User: How does an antibody grip a patch of strands and loops where tyrosine rings lie among charged and polar side chains? The target is a Rieske domain-containing protein from the TACK group.

Target: MWKRVSILVKVFERRNSVITWVDNKPILVVKYGDNYYGMLAICAHMGCALLTDTNGYVATCPAHLAKYDVRTGEMIEKPQVRPDVKCEYADVKAPLPTYKVRVTQDGFLEIDV

Starting Fv: VH: EVQLQQSGAELVRPGALVKLSCKASGFTITRSLIHWVKQRPEQGLELIGWILPQQDQTIYDPKFQDKASITADTSSNTAYLQLSSLTSEDTAVYYCARDYVNSFDYWGQGTTLTVSS VL: DIKMTQSPSSMSASLGESVTITCKASRDINYFLSWYQQKPWKSPKTLIYYASRLADGVPSRFSGSGSGQDYSLTISSLESDDTATYYCLQDYDELPTFGSGTKLELK

A model of the two together, with the target as the first chain:
């Protein structure tokens, strides 16, 4: 189901990614070329951090440096350490869910959840 | 075991149309990027384009925009490259490759296409 | 699109020598560069990904380096099996592009 989010597409003039909440899920949206790619923004290693660091199509967990391909949701680099603390979203597993993204005629994002 | 199995060699006449196939095993193409690459005899590698079926996304190099059509059939786990209005310039080996972990990690064996009058 | 300038186009070297192949991108590609080896009549094989990471099963005498626009592949202690053509590939934008290739022959 396509859901309108209150994110103007023009924010990508100043950034390559944004995290937005849809149905209580944080979704990372990345601009890659002329297209937009959505992925669950929760790191699958421990669920302790949002995937806030992006470079091209790669998202890096800021806590333990696991890397994900936002186009596919696949983990492409394992985390560098194992924490001894469980986090709120500890049962999230890779590959992370991905979501189609489109731009409305009035310049907002919609995400198919 | 991951494999990409391509269709057999083709000998065709100019102006014809051909459809090459790339069947995946050991993974599903639905959530994978599959690239098509052209290599003319004794020449380098050229990207034609790629498909990501889960996102309904297909991207082409502008040089191939009017020559190539990339599709996928997720039920048969097969990607396709269709080439139209064939000329001698289309004589080449055509590869499919999976994009995974920042690289093209698995390649098909290649399909030789010969366009001859 | 991003242009890749690969040099040299060909080279000869002796067993046991080290050689370096370079690729320069027309803009910053932030480590989105991979290196491939292709032997005659064979599919390309991945050597290096993400600029400097060695692919599984590739000997450690292959190494990659670089950042920004400038990247290199170094092959140390050349062996006869290293006779091949080498290509770089950028995938920083949605249209990946190959370098023109470097043909390596052993003397």
């Amino acid at each position: 189901m396509w859901k309108r989010v209150s994110i103007l597409v023009k924010v990508f003039e100043r950034r390559n990614s944004v995290i937005t909440w849809v149905d209580n899920k944080p979704i990372l949206v990345v601009k890659y070329g002329d297209n937009y790619y959505g992925m669950l923004a929760i790191c699958a290693h421990m669920g302790c951090a949002l995937l806030t660091d992006t470079n091209g199509y790669v998202a890096t967990c800021p806590a333990h440096l696991a890397k994900y391909d936002v186009r596919t949701g696949e983990m492409i680099e394992k985390p560098q350490v194992r924490p001894d603390v469980k986090c709120e979203y500890a049962d999230v597993k890779a590959p992370l869910p991905t979501y189609k993204v489109r731009v409305t005629q009035d310049g907002f994002l919609e995400i198919d959840v | 075991e991951v494999q990409l199995q391509q269709s057999g060699a083709e000998l065709v006449r100019p102006g014809a149309l051909v459809k090459l196939s790339c069947k995946a095993s050991g993974f599903t193409i639905t959530r994978s990027l599959i690239h098509w690459v052209k290599q003319r005899p004794e020449q380098g590698l050229e990207l034609i384009g790629w498909i990501l079926p889960q996102q309904d996304q297909t991207i082409y190099d502008p040089k191939f925009q009017d020559k190539a059509s990339i599709t996928a059939d997720t039920s048969s786990n097969t990607a396709y490259l269709q080439l139209s209005s064939l000329t001698s310039e289309d004589t080449a080996v055509y590869y499919c490759a999976r994009d995974y972990v920042n690289s093209f990690d698995y390649w098909g064996q290649g399909t030789t296409l010969t366009v001859s009058s | 699109d991003i242009k890749m300038t690969q040099s040299p186009s060909s080279m000869s070297a002796s067993l046991g020598e080290s050689v370096t192949i370079t690729c320069k991108a027309s803009r910053d590609i932030n480590y989105f560069l991979s290196w491939y080896q292709q032997k005659p009549w064979k599919s390309p094989k991945t050597l290096i990904y993400y600029a400097s990471r060695l692919a599984d099963g590739v000997p450690s005498r292959f190494s990659g380096s670089g950042s920004g626009q400038d990247y290199s592949l170094t092959i140390s202690s050349l062996e006869s099996d290293d006779t091949a053509t080498y290509y770089c590939l950028q995938d920083y934008d949605e249209l990946p592009t190959f370098g023109s290739g470097t043909k390596l022959e052993l003397k």

Reply: It has to cover the rings while offering partners to the polar groups it buries. All structures and outcomes here are computed, with no binding measurements behind them. Numbering is sequential along each chain; antibody residues are marked VH or VL, and unmarked ones belong to the target.

User: What does VH Leu33Phe/VL Glu94Phe do?

Reply: VH Leu33 rests against Arg71, while VL Glu94 hydrogen-bonds to Asn35 and the Asp34 backbone. The modelled interaction gets much weaker, with no reliable pose. Added bulk or lost hydrogen bonds could be responsible.

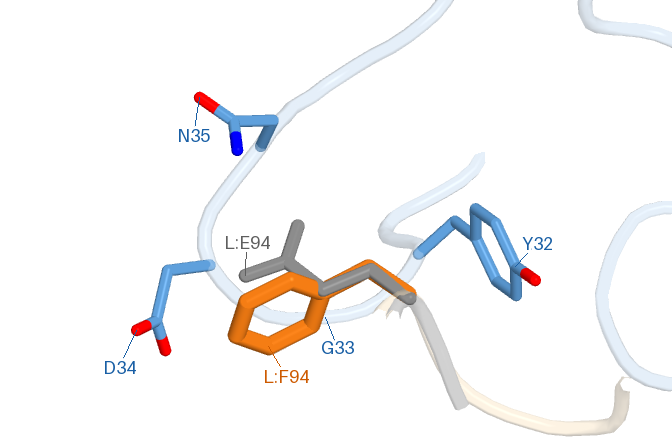
VL Glu94Phe near Asp34 and Asn35, with the old side chain gray, the new orange and the target blue. Dashes in these pictures mark polar contacts in a single prediction; a bond that most other predictions lack is treated as absent in the text.

User: And VH Arg31Lys/Tyr100Lys?

Reply: VH Arg31 bonds to the Thr72 backbone and touches Pro95; VH Tyr100 lies against Glu74. This mutant ranks worse. VH Lys100 pairs with Glu74, but VH Lys31 only grazes Thr72, suggesting that charge alone cannot replace arginine's contacts.

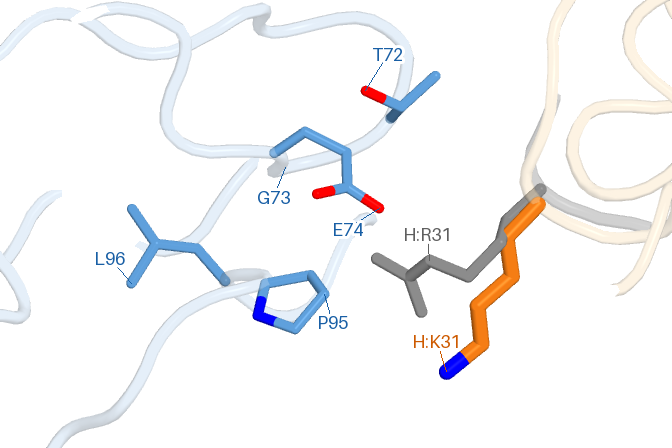
VH Arg31Lys near Thr72 and Pro95.

User: What about VH Tyr100Ile/Asn102Trp/VL Tyr92Trp?

Reply: VH Tyr100 meets Glu74, VH Asn102 hydrogen-bonds to Tyr57, and VL Tyr92 brushes Tyr32. Predicted binding weakens sharply, and the pose becomes uncertain. The tryptophans may be too large.

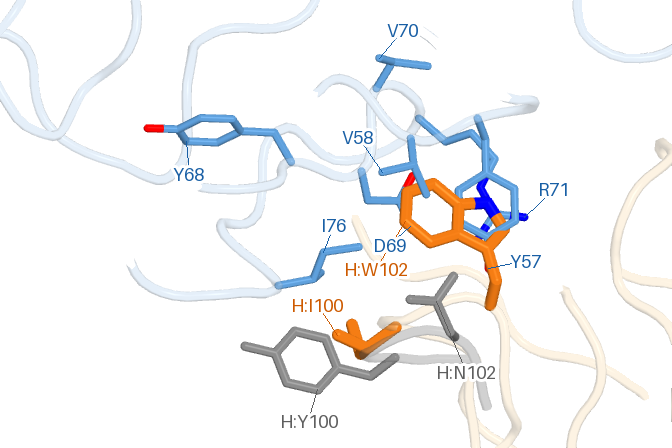
VH Tyr100Ile/Asn102Trp near Tyr57 and Ile76.

User: VH Leu33Asn/Gln55Ile/VL Phe32Ile?

Reply: VH Leu33 contacts Arg71, VH Gln55 touches Tyr37 and Lys100, and VL Phe32 covers Asn55 through Val58. The mutant ranks far worse and finds no dependable placement, perhaps from lost packing.

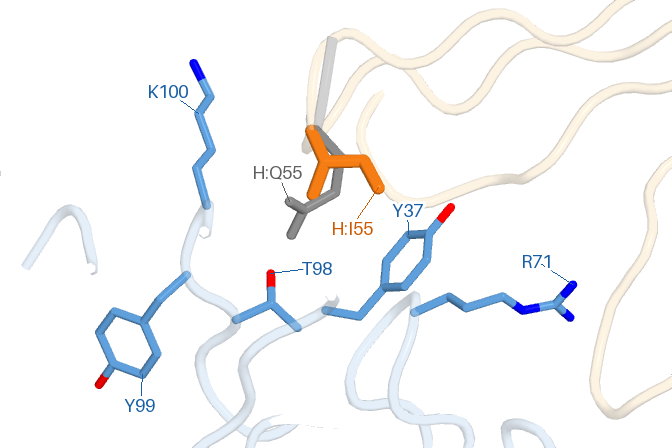
VH Gln55Ile near Tyr37 and Lys100.

User: How does VH Leu52Val/VL Phe32Tyr/Asp91Asn fare?

Reply: VH Leu52 leans on Arg71, VL Phe32 on Tyr57, and VL Asp91 hydrogen-bonds to Tyr57 and Tyr32. These conservative replacements are predicted to destabilize the complex greatly. Without a trustworthy pose, the cause stays open.

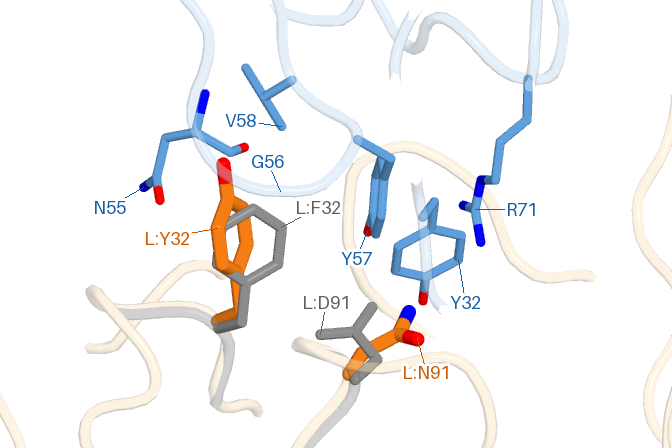
VL Phe32Tyr/Asp91Asn near Tyr32 and Tyr57.

User: And VH Leu33Pro/VL Glu94Thr?

Reply: The originals touch Arg71 and the Tyr32 to Asn35 turn, respectively. The modelled interaction is far weaker, its geometry unresolved. Proline may distort the loop, and threonine may lack reach.

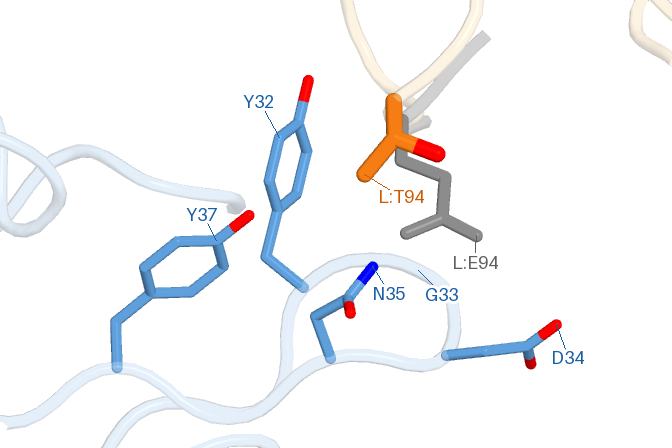
VL Glu94Thr near Asp34 and Asn35.

User: What happens with VH Gln55Arg/Asp56Trp?

Reply: VH Gln55 lies against Tyr37 and Lys100, and VH Asp56 forms a salt bridge with that lysine. The pair ranks far worse, with no settled pose. Losing an acid while adding a positive charge beside Lys100 is plausibly costly.

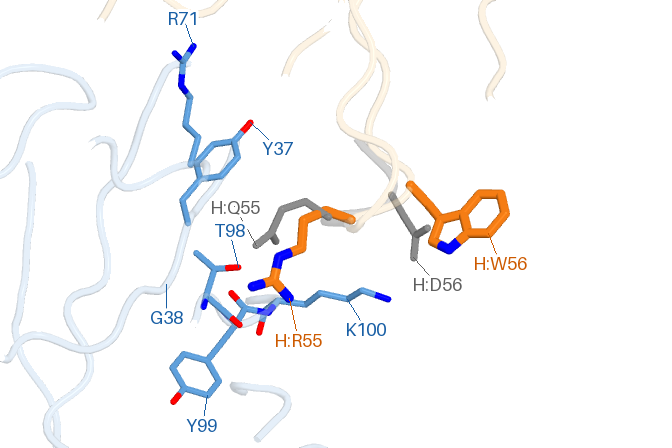
VH Gln55Arg/Asp56Trp near Tyr37 and Lys100.

User: VL Asn30Asp/Tyr92Asn?

Reply: VL Asn30 hydrogen-bonds to Asn55, which VL Tyr92 skims. This is predicted to weaken binding greatly, and the placement is unreliable. Aspartate's inability to donate a side-chain hydrogen bond might matter.

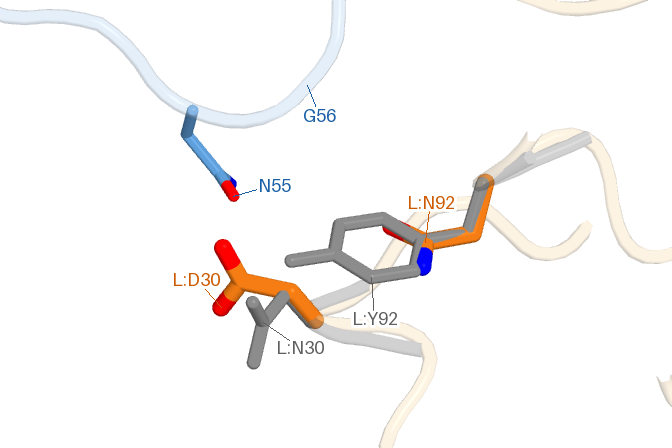
VL Asn30Asp/Tyr92Asn near Asn55 and Gly56.

User: What about VH Arg31Gln/Leu52Arg/VL Tyr92Trp?

Reply: VH Arg31 holds Thr72, VH Leu52 contacts Arg71, and VL Tyr92 grazes Tyr32. The mutant ranks far worse, lacking a convincing pose. Repulsion between VH Arg52 and Arg71 is one possibility.

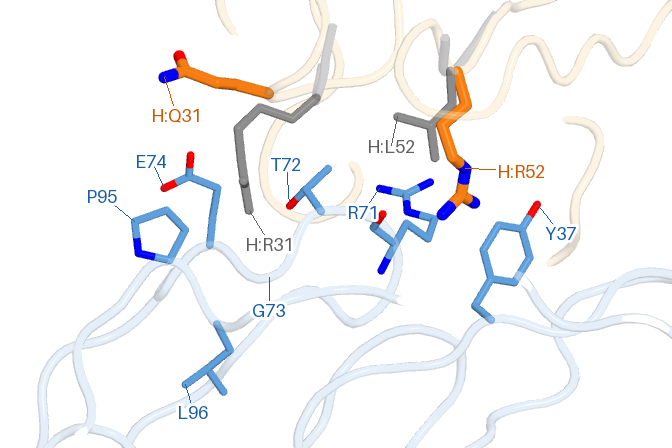
VH Arg31Gln/Leu52Arg near Arg71 and Thr72.

User: And VL Phe32Met/Tyr50Arg?

Reply: VL Phe32 spans Asn55 through Val58, while VL Tyr50 hardly reaches Asn55. The modelled interaction gets weaker. VL Arg50 bonds to Glu77 and the Ile76 backbone, but VL Met32 retains only Val58, and VL Asn30 loses its hydrogen bonds to Asn55. Those losses seem to outweigh the new salt bridge.

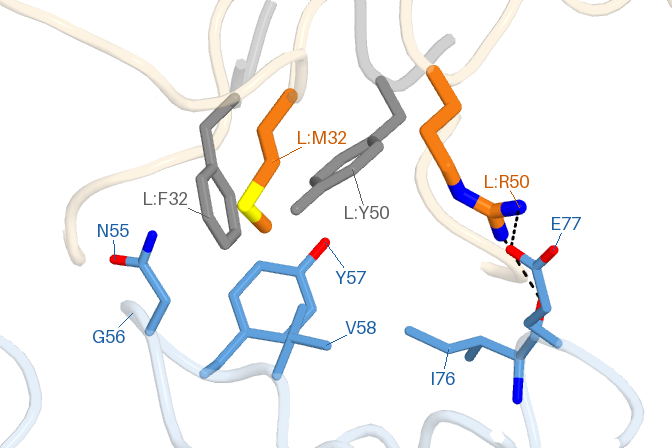
VL Phe32Met/Tyr50Arg near Val58 and Glu77.

User: What does VH Tyr100Lys/Val101Ser do?

Reply: VH Tyr100 sits against Glu74, and VH Val101 against Ile76. This mutant ranks better and becomes the working design. VH Ser101 keeps Ile76 and hydrogen-bonds to Asp69, while VH Lys100 has no lasting partner. The hydroxyl may help, though neither replacement is tested alone.

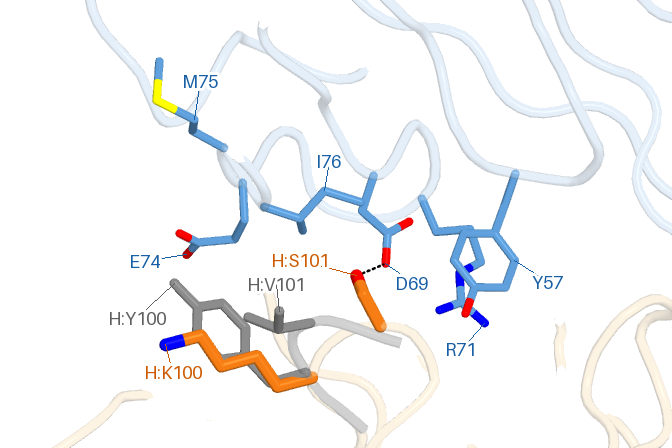
VH Tyr100Lys/Val101Ser near Asp69, Glu74 and Ile76.

User: On that design, what about VH Leu33Asp/VL Asp93Arg?

Reply: VH Leu33 touches Arg71, and the VL Asp93 backbone bonds to Tyr32. The predicted complex is much less stable, with no clear pose. An acid near Arg71 offers no apparent rescue.

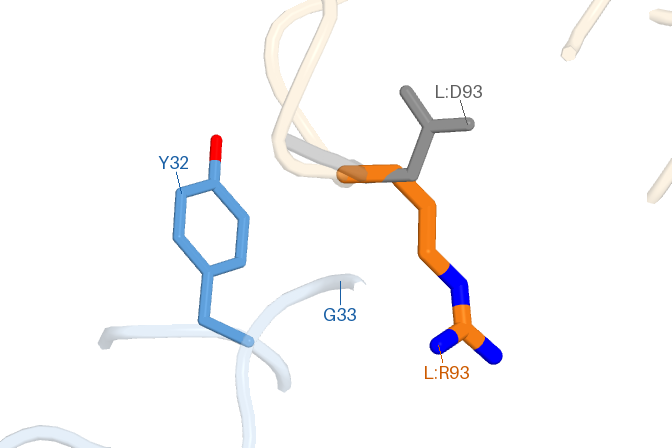
VL Asp93Arg near Tyr32 and Gly33.

User: VH Gln55Leu/Gln57Arg/VL Asp91Thr?

Reply: Both glutamines touch Tyr37; VH Gln55 bonds to the Tyr99 backbone, VH Gln57 to Asn35, and VL Asp91 to Tyr57. It ranks far worse. VH Arg57 gains a hydrogen bond to Tyr37 and VH Leu55 rests on Tyr37 and Lys100, but those earlier bonds disappear, which may explain the drop.

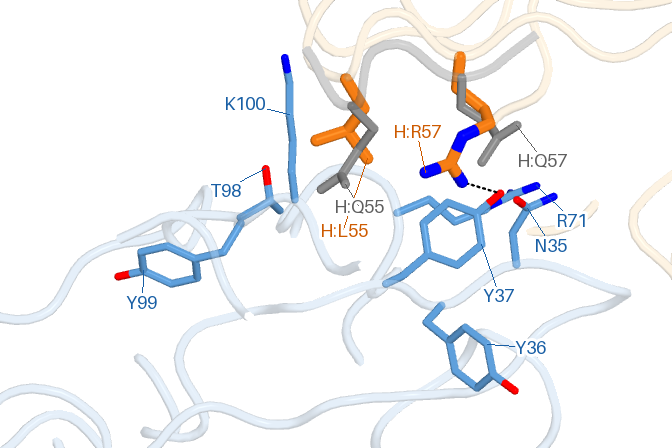
VH Gln55Leu/Gln57Arg near Asn35, Tyr37 and Tyr99.

User: And VH Gln54Lys/Gln57Arg?

Reply: These glutamines hydrogen-bond to Thr98 and Asn35, respectively. Predicted binding weakens markedly, leaving the pose in doubt. Extra positive charge in a loop facing Lys100 could be unfavorable.

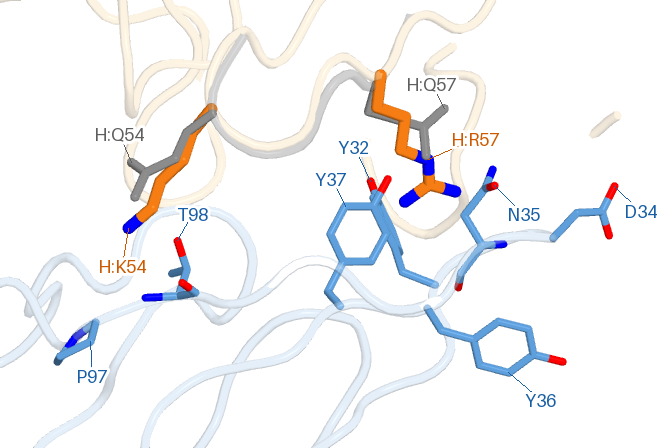
VH Gln54Lys/Gln57Arg near Asn35 and Thr98.

User: What about just VH Gln55Leu/Gln57Arg?

Reply: The originals bond to Tyr99 and Asn35. The modelled interaction gets far weaker, with no reliable pose, so the earlier drop does not require VL Asp91Thr.

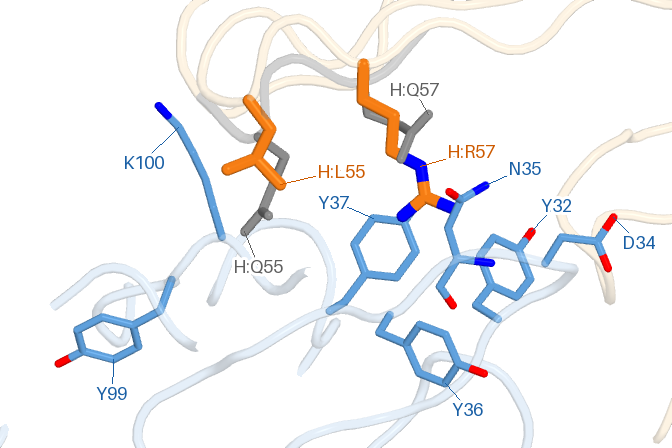
VH Gln55Leu/Gln57Arg near Asn35, Tyr37 and Lys100.

User: VH Asp99Glu/VL Tyr92Phe/Glu94Asp?

Reply: VH Asp99 forms a salt bridge with Arg71, VL Tyr92 skims Tyr32, and VL Glu94 bonds to Asp34 and Asn35. The mutant ranks far worse and cannot be placed with certainty. The charges are unchanged, so side-chain length may matter.

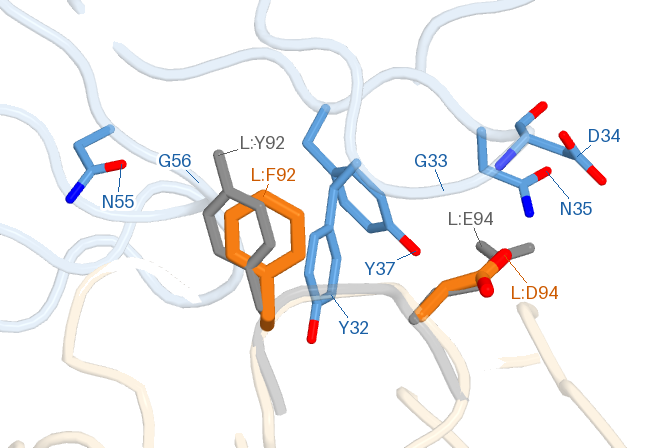
VL Tyr92Phe/Glu94Asp near Tyr32 and Asn35.

User: And VH Gln57Arg/Asp99Phe/Asn102Leu?

Reply: VH Gln57 bonds to Asn35, VH Asp99 pairs with Arg71, and the VH Asn102 backbone bonds to Tyr57. This is predicted to strengthen binding and becomes the working design. VH Leu102 nestles against Tyr57 and Ile76, VH Arg57 bonds to Tyr37, and VH Phe99 only brushes Tyr57 and Arg71. Nonpolar packing may repay the lost salt bridge and the lost bonds to Asp69 and Thr98. VH Arg57 also appears in much poorer mutants, and no replacement can take sole credit.

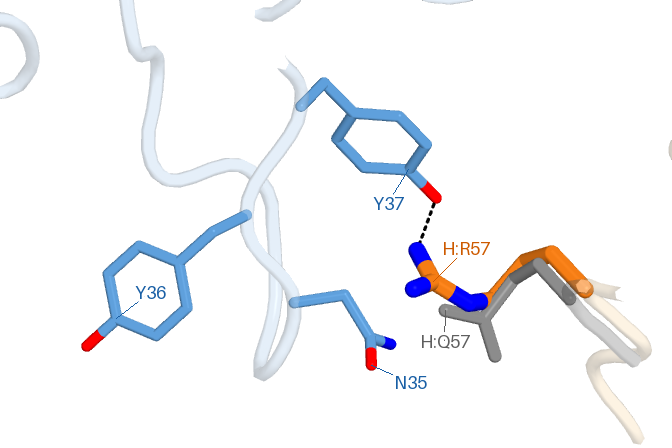
VH Gln57Arg near Asn35 and Tyr37.

User: Which design is best overall?

Reply: That one, carrying VH Gln57Arg/Asp99Phe/Tyr100Lys/Val101Ser/Asn102Leu. It ranks far better than the start, with a confidently predicted interface in which VH Lys100 pairs with Glu74.

Final Fv: VH: EVQLQQSGAELVRPGALVKLSCKASGFTITRSLIHWVKQRPEQGLELIGWILPQQDRTIYDPKFQDKASITADTSSNTAYLQLSSLTSEDTAVYYCARFKSLSFDYWGQGTTLTVSS VL: DIKMTQSPSSMSASLGESVTITCKASRDINYFLSWYQQKPWKSPKTLIYYASRLADGVPSRFSGSGSGQDYSLTISSLESDDTATYYCLQDYDELPTFGSGTKLELK

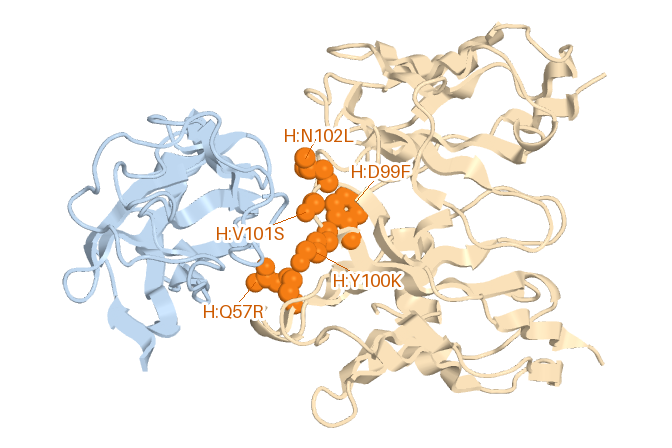
The final complex, with the target pale blue, the binder pale orange and changed side chains as orange spheres.

User: So what does this target want from a binder?

Reply: The predictions favor nonpolar cover surrounded by matched polar partners. VL Phe32 and VH Leu102 cover Tyr57 and its neighbors, and VH Leu33 and Leu52 rest against Arg71. Complementary charges come from VH Asp56 for Lys100, VH Lys100 for Glu74, and VL Arg53 for Glu77. Hydrogen bonds run from VH Arg31 to Thr72, VH Arg57 to Tyr37, VL Asn30 to Asn55, VL Asp91 to Tyr57, and VL Glu94 to Asn35, while the neighboring VL backbone holds Tyr32.

The third VH loop has the most apparent room for change. The predictions discourage replacing VH Leu33, VH Gln55, VL Phe32 or VL Glu94, adding tryptophans, or giving up existing contacts for a new salt bridge. Because replacements always come in groups, each warning is an inference.